Nanobody mutants against a DUF6970 domain-containing protein

A phenylalanine on one strand of the target, flanked by glycine-rich loops, is the landmark of this site. Nearby lie a proline, a leucine and a short helical stretch. The target is a DUF6970 domain-containing protein from Bacteroidota, possibly just one domain of it, and the binder is a 119-residue nanobody. Every structure and change in binding described here is predicted, not measured.

Target sequence: MKYILLMSAGLMIFAACNKSGKITGGSACIKGKVTDFRSGTEICSSGATVKQYTFQSQNVYVFDQGTCGADFARPVLHENCDTLGFLGGIAGNGAINGQHFYDNATYVSTIWSN

Starting nanobody: QVKLQESGGGLVQPGESLTLSCAVSVRMFYAYDLGWYRQAPGKQREMVASISAVGDTKYLDSVKGRFTVSRDNTKNTVKLQMNSLKPEDTAIYYCNAKFVGSRPLQEYWGQGTQVTVSS

In silico complex, binder last:
Amino acid sequence: MKYILLMSAGLMIFAACNKSGKITGGSACIKGKVTDFRSGTEICSSGATVKQYTFQSQNVYVFDQGTCGADFARPVLHENCDTLGFLGGIAGNGAINGQHFYDNATYVSTIWSN
Amino acid sequence: QVKLQESGGGLVQPGESLTLSCAVSVRMFYAYDLGWYRQAPGKQREMVASISAVGDTKYLDSVKGRFTVSRDNTKNTVKLQMNSLKPEDTAIYYCNAKFVGSRPLQEYWGQGTQVTVSS
Repeated sequence: MKYILLMSAGLMIFAACNKSGKITGGSACIKGKVTDFRSGTEICSSGATVKQYTFQSQNVYVFDQGTCGADFARPVLHENCDTLGFLGGIAGNGAINGQHFYDNATYVSTIWSN
Repeated sequence: QVKLQESGGGLVQPGESLTLSCAVSVRMFYAYDLGWYRQAPGKQREMVASISAVGDTKYLDSVKGRFTVSRDNTKNTVKLQMNSLKPEDTAIYYCNAKFVGSRPLQEYWGQGTQVTVSS
């Protein structure tokens, strides 16, 4: 009788729990995108966020994969899930729709984090 | 597992229309550039239409004004509306998705759907 089964079960349960953070905002479409985002392998196991801002008089959402890798680009989505642009990445982009994002956006809330 | 599934191909008469659709099974669909390519027998594959993650479109000159590409980030689909079809549009049409975030580009292809415009 071997203990191999116990180690395997413990590891799988632990990984799943880290991605179940509560979603506290956004449209139905944005909530669906956050659900997909938090369950994906494209984000860090901790330090990933989705933050809401007001930008150019609209609600927008920055999907931040976290800091476990270099040169991540952060998609910026409109409330209707259209992609407005990307922040960061290899090019170090800071502009969305022709304006520097953080100079012209007002933070509203973090609607999800892990 | 990424999967691109095309639909909507078929046999039509000149001047008729078809709508191609591609279901793209990825988690960050909003971070992909999408496109439609075609390949006729004996020819190289060519880009027909593309739509970037932010909605910018490009078209092959011979299809401008007849074809329209669109994307739906809610349904994770990309569509190609093909109007005023000509026999020269006969080809296998492929859906393409390119991840364009911070990581090296990853590119995925569908299996293709046949469009045949009778002569």

Numbering is sequential along each chain, with no antibody scheme applied. At the start, binder A31, A53 and V100 surround that phenylalanine, target F86. In CDR1, M28 rests on target F37, E42 and P75, and Y30 on target K33, P75 and L77. Mutations are always in the binder, and each mutant is built from and compared with the running best.

Mutant 1. A53→Q + G101→Q gives a large predicted loss. A53 in CDR2 sits against target F86, while G101 in CDR3 grazes target A73. The mutant has no reliable pose, so either glutamine could be responsible.

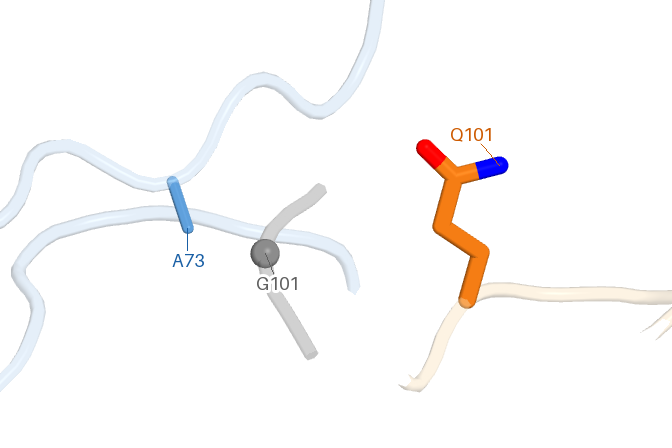
G101→Q near target A73, overlaid on the earlier pose, with the old side chain gray, the new one orange and target residues blue. Each close-up shows one of several predicted models, with close polar atoms joined by dashes; a bond that most other predictions lack is treated as absent in the text.

Mutant 2. V54→I leaves predicted affinity about the same. Both side chains lie against target T83, and the extra carbon finds no new partner. Binder R27 stops packing against target S39. The mutation is not kept.

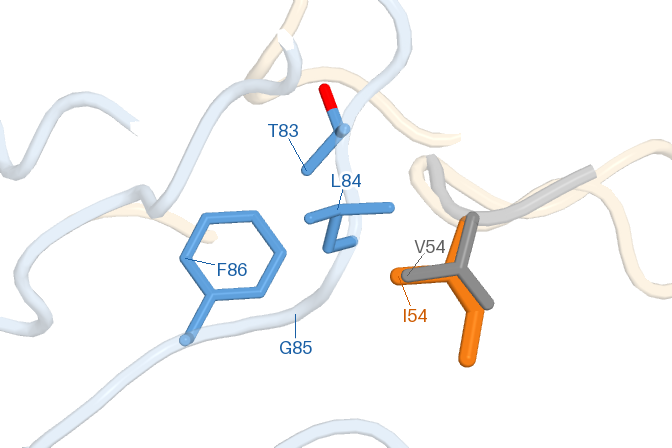
V54→I beside target T83, L84, G85 and F86.

Mutant 3. R27→K outperforms the start in silico. Lysine keeps this CDR1 position's hydrogen bond to target S39 and its contact with G40, but leans on D36 in place of S39. Binder F99 also gains contact with target E42. The slimmer cationic side chain may fit better beside the acidic D36. This becomes the running best.

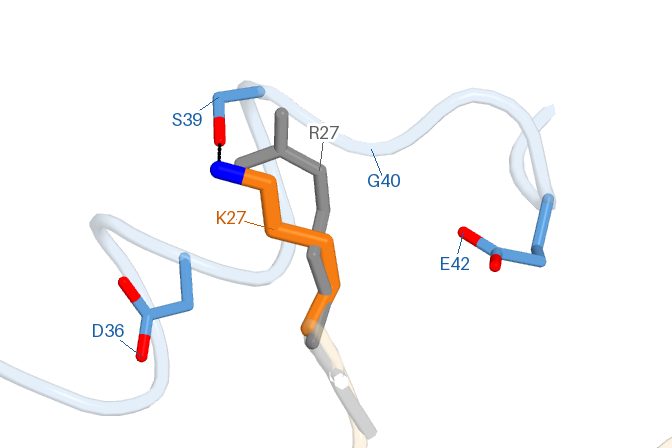
R27→K with target D36, S39, G40 and E42.

Mutant 4. Y30→K + G101→Y underperforms by a wide margin in silico. In the running best, Y30 covers target K33, F63, P75 and L77, and G101 makes a backbone hydrogen bond with target A73. No dependable pose remains. A charge on that largely hydrophobic patch is a plausible cause, but so is a bulky ring replacing glycine.

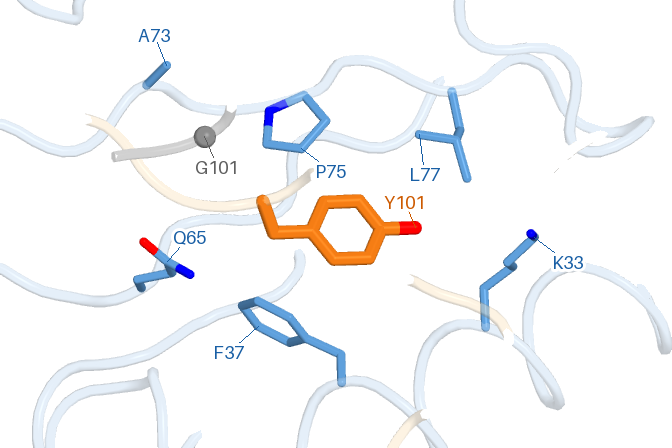
G101→Y with target F37, Q65, A73 and P75.

Mutant 5. With A31→W, predicted affinity is far lower. The alanine methyl in CDR1 touches target F86, whereas the tryptophan mutant cannot be placed with confidence. There is probably too little room here for an indole ring.

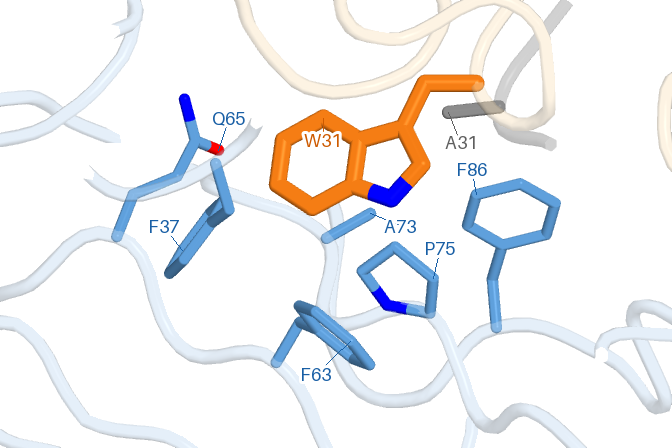
A31→W among target F37, F63, P75 and F86.

Mutant 6. G101→L brings a large predicted loss. Leucine reaches target P75 and F86, but the backbone bond to A73 disappears. Binder K27, M28 and Y30 lose their respective contacts with target G40, P75 and F63, although framework N73 gains a hydrogen bond to target D82. The new hydrophobic contact seems to come at CDR1's expense.

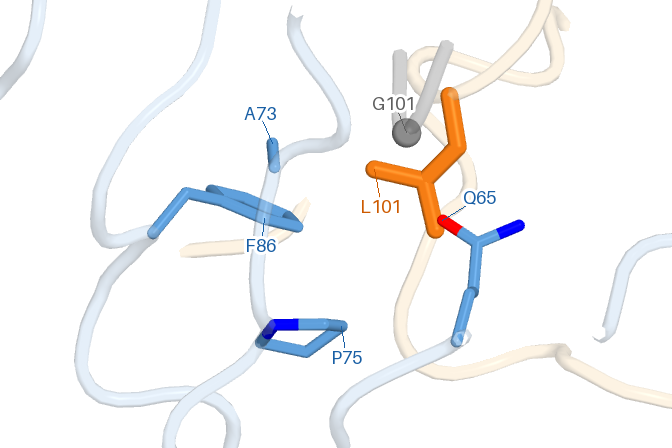
G101→L with target Q65, A73, P75 and F86.

Mutant 7. Predicted affinity is much lower for K27→T + M28→L. T27 hydrogen-bonds to target E42 and still touches G40, but gives up D36 and S39. L28 holds target F37 and E42 without reaching P75, and binder F99 leaves E42. Both replacements are shorter and branched, so lost reach may matter at either position.

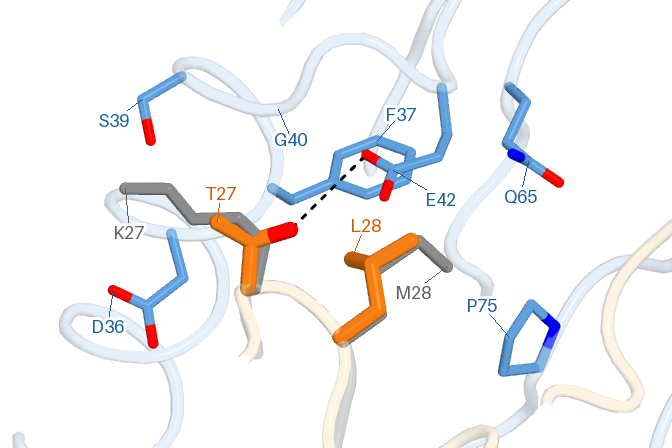
K27→T + M28→L with target D36, F37, S39, E42 and P75.

Mutant 8. M28→R + F99→H falls far below the running best in silico. M28 lies on target F37, E42 and P75, and F99 in CDR3 on E42; the mutant yields no trustworthy pose. Arginine may be too polar for the F37 and P75 surface, though its effect cannot be separated from the histidine's.

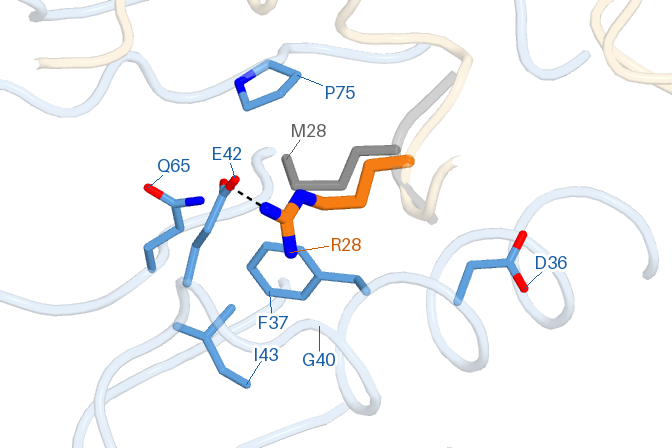
M28→R with target F37, E42, Q65 and P75.

Mutant 9. F99→R + R103→G produces a predicted gain. Where phenylalanine only rested on target E42, R99 hydrogen-bonds to target Q65 and the A73 backbone and lies against F72. G103 gives up arginine's packing on target I90, only brushing it and D71. Binder A31 gains target P75, and Q106 gains F72. The long, hydrogen-bonding R99 is the likelier contributor, but is not tested alone. Both mutations enter the running best.

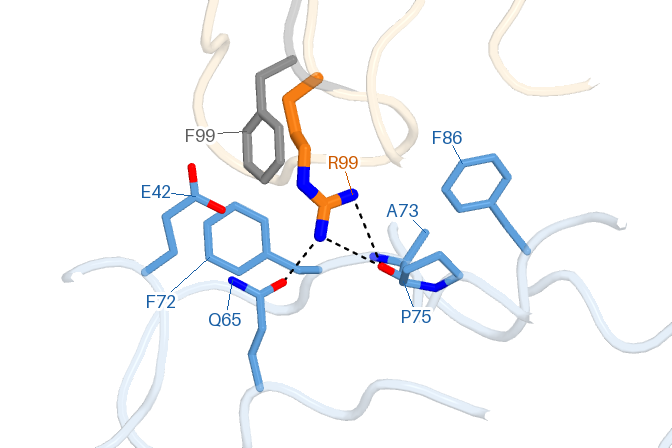
F99→R with target E42, Q65, F72 and A73.

Mutant 10. K27→R + Y30→F + R99→N + G103→S shows a large predicted loss. R27 adds target D36 and S39 to the G40 contact that K27 now makes, F30 keeps the tyrosine's contacts, and S103 packs against target I90. N99, however, loses target Q65, F72 and A73 and only skims E42. Binder S102 and Q106 also leave F72, and A31 leaves P75. Shortening residue 99 is the chief suspect, though not isolated.

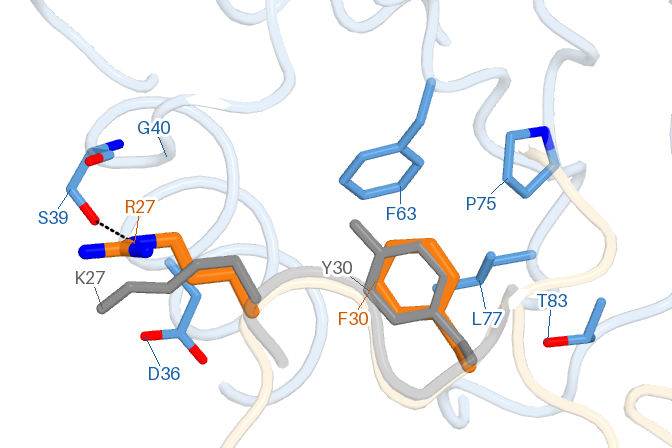
Y30→F + K27→R with target D36, S39, F63, P75 and L77.

Mutant 11. Y30→M + R99→K performs about as well as the running best in silico. M30 keeps target F63, P75 and L77 but loses K33. K99 retains the hydrogen bond to target Q65 and trades F72 and A73 for a salt bridge with E42. Binder G101 loses its backbone bond to A73. Both look like workable substitutes, unless opposing effects cancel. Neither is kept.

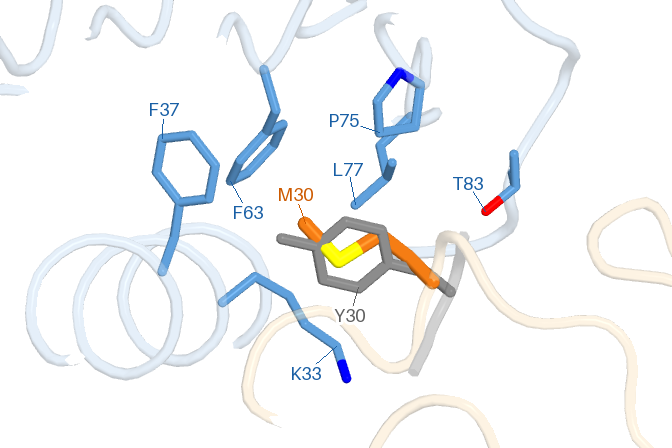
Y30→M with target K33, F63, P75 and L77.

Mutant 12. G101→R makes no clear difference to predicted affinity. Arginine lies against target F72, and binder S102 shifts from F72 to D71 and I90. Positions 99 and 101 both lose their bonds to the target A73 backbone, so gains and losses may balance. The running best is unchanged.

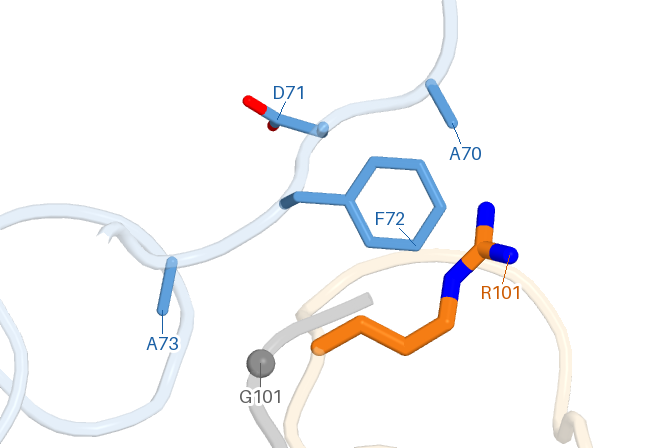
G101→R with target A70, D71, F72 and A73.

Mutant 13. V54→A underperforms in silico. Valine sits against target T83, while alanine makes only glancing contact with T83 and L84. Since isoleucine is tolerated, this position seems to need at least valine's bulk to reach the target.

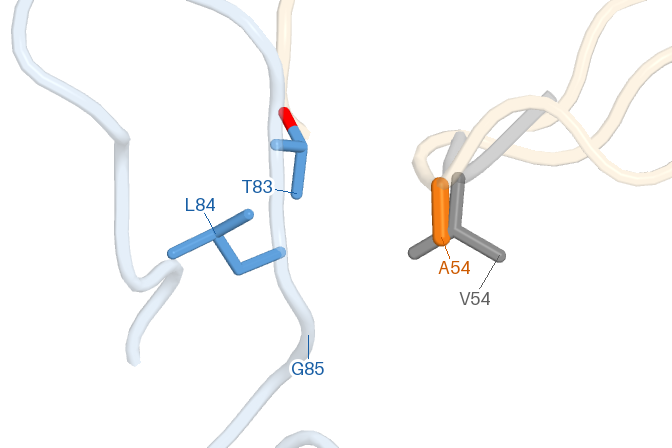
V54→A beside target T83, L84 and G85.

Mutant 14. For A53→Y + G101→S, predicted affinity drops sharply. No reliable pose shows what replaces A53's contact with target F86 or G101's bond to A73. As in mutant 1, a larger residue at 53 may crowd F86, but position 101 changes in both.

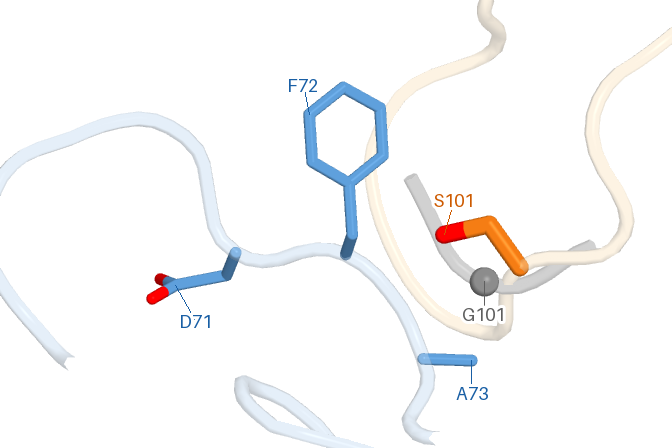
G101→S near target D71, F72 and A73.

Mutant 15. G103→Y is roughly neutral in silico. Unlike glycine, tyrosine packs against target I90 and makes a backbone hydrogen bond with D71. Binder R99 and Q106 both engage target E42, but M28 loses target Q65 and Y30 loses F63. The added contacts bring no net predicted gain, and the mutation is not kept.

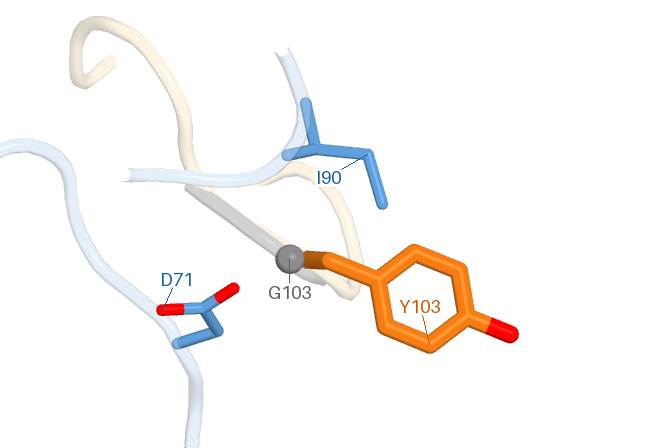
G103→Y with target D71 and I90.

Mutant 16. Y30→L causes a large predicted loss. Tyrosine spans target K33, F63, P75 and L77, with a backbone hydrogen bond to T83, while the leucine mutant has no credible pose. Hydrophobicity alone appears insufficient. A flat ring or the flexible methionine may follow this surface better than a short, branched chain.

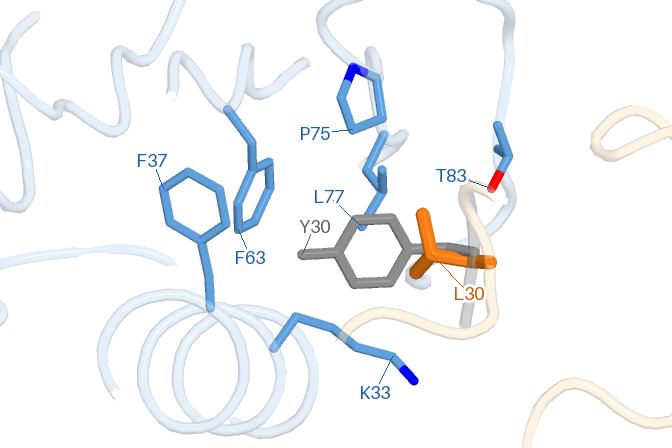
Y30→L with target K33, F63, P75 and L77.

Mutant 17. Y30→D + A31→M + R99→N + Q106→N underperforms heavily in silico. It puts a charge on Y30's hydrophobic patch, enlarges A31 beside target P75 and F86, and shortens R99 and Q106, which both touch target F72. With no dependable pose, the loss cannot be assigned to any one mutation.

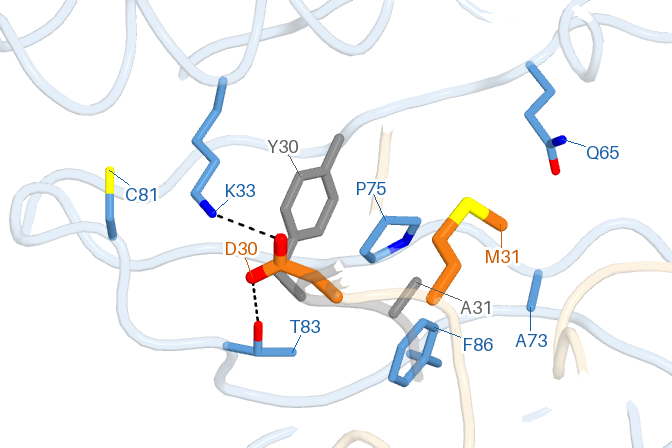
Y30→D + A31→M with target K33, P75, T83 and F86.

Mutant 18. With V26→T + A53→G + G101→R + G103→R, predicted affinity is higher. T26 hydrogen-bonds to target E42, where valine had no steady contact. G53 largely withdraws from target F86, which binder V54 now touches. R101 lies along target A73, G89, I90 and G92 and hydrogen-bonds to the backbones of F86, G88 and I90. Binder V100 takes over the backbone bond to A73, and R103 makes one with target D71. In CDR1, M28 trades target P75 for E42, and Y30 loses F63 and its bond to T83.

Arginine suits the exposed carbonyls of a glycine-rich loop, but G101→R alone is neutral and sits differently in mutant 12. Its new position probably depends on the accompanying mutations, perhaps on room left by G53. All four enter the running best.

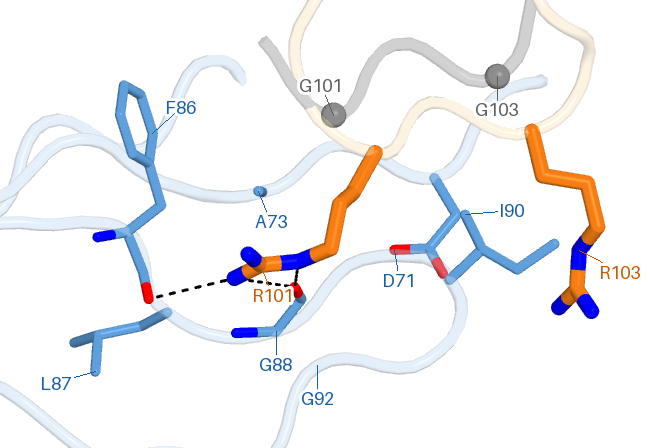
G101→R + G103→R with target D71, F86, G88, I90 and G92.

Mutant 19. R101→P results in a large predicted loss. Proline touches target A73 and makes a backbone bond with it, but all of arginine's contacts from F86 to G92 vanish. Binder V100 loses its bond to A73, and M28 leaves target E42. Proline can neither reach along the loop nor donate hydrogen bonds, which likely explains the drop.

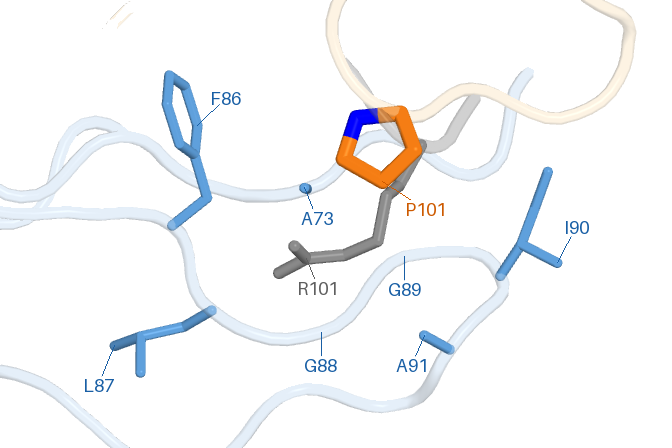
R101→P with target A73, F86, G88 and I90.

Mutant 18 is the best design overall, with a confidently modelled interface and much higher predicted affinity than the start. Its net mutations are V26→T + R27→K + A53→G + F99→R + G101→R, since position 103 returns to arginine.

Final nanobody: QVKLQESGGGLVQPGESLTLSCAVSTKMFYAYDLGWYRQAPGKQREMVASISGVGDTKYLDSVKGRFTVSRDNTKNTVKLQMNSLKPEDTAIYYCNAKRVRSRPLQEYWGQGTQVTVSS

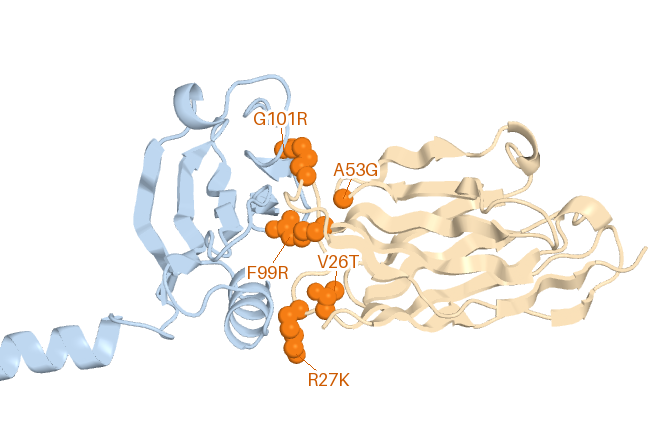
The final complex, with the target pale blue, the binder pale orange and side chains that differ from the start as orange spheres.

The predictions favor a binder that covers the target's hydrophobic surface with CDR1 and hydrogen-bonds to its loops with CDR3. In CDR1, that means lysine at 27 beside target D36, methionine at 28 on F37, and tyrosine, or possibly methionine, at 30 on P75 and L77. Binder T26 and Y32 supply hydrogen bonds to target E42. Around target F86, the favored arrangement has small residues at 31 and 53 and valine or isoleucine at 54. CDR3 does best with a long cationic side chain at 99 reaching target Q65 and, alongside the other mutations of mutant 18, arginine at 101 against the G88 to G92 loop. Position 103 appears more permissive.

The predictions disfavor tryptophan at 31, leucine at 30, alanine at 54, and leucine or proline at 101. Charges at 28 or 30, bulk at 53 and asparagine at 99 also look worth avoiding, though they are tested only alongside other mutations.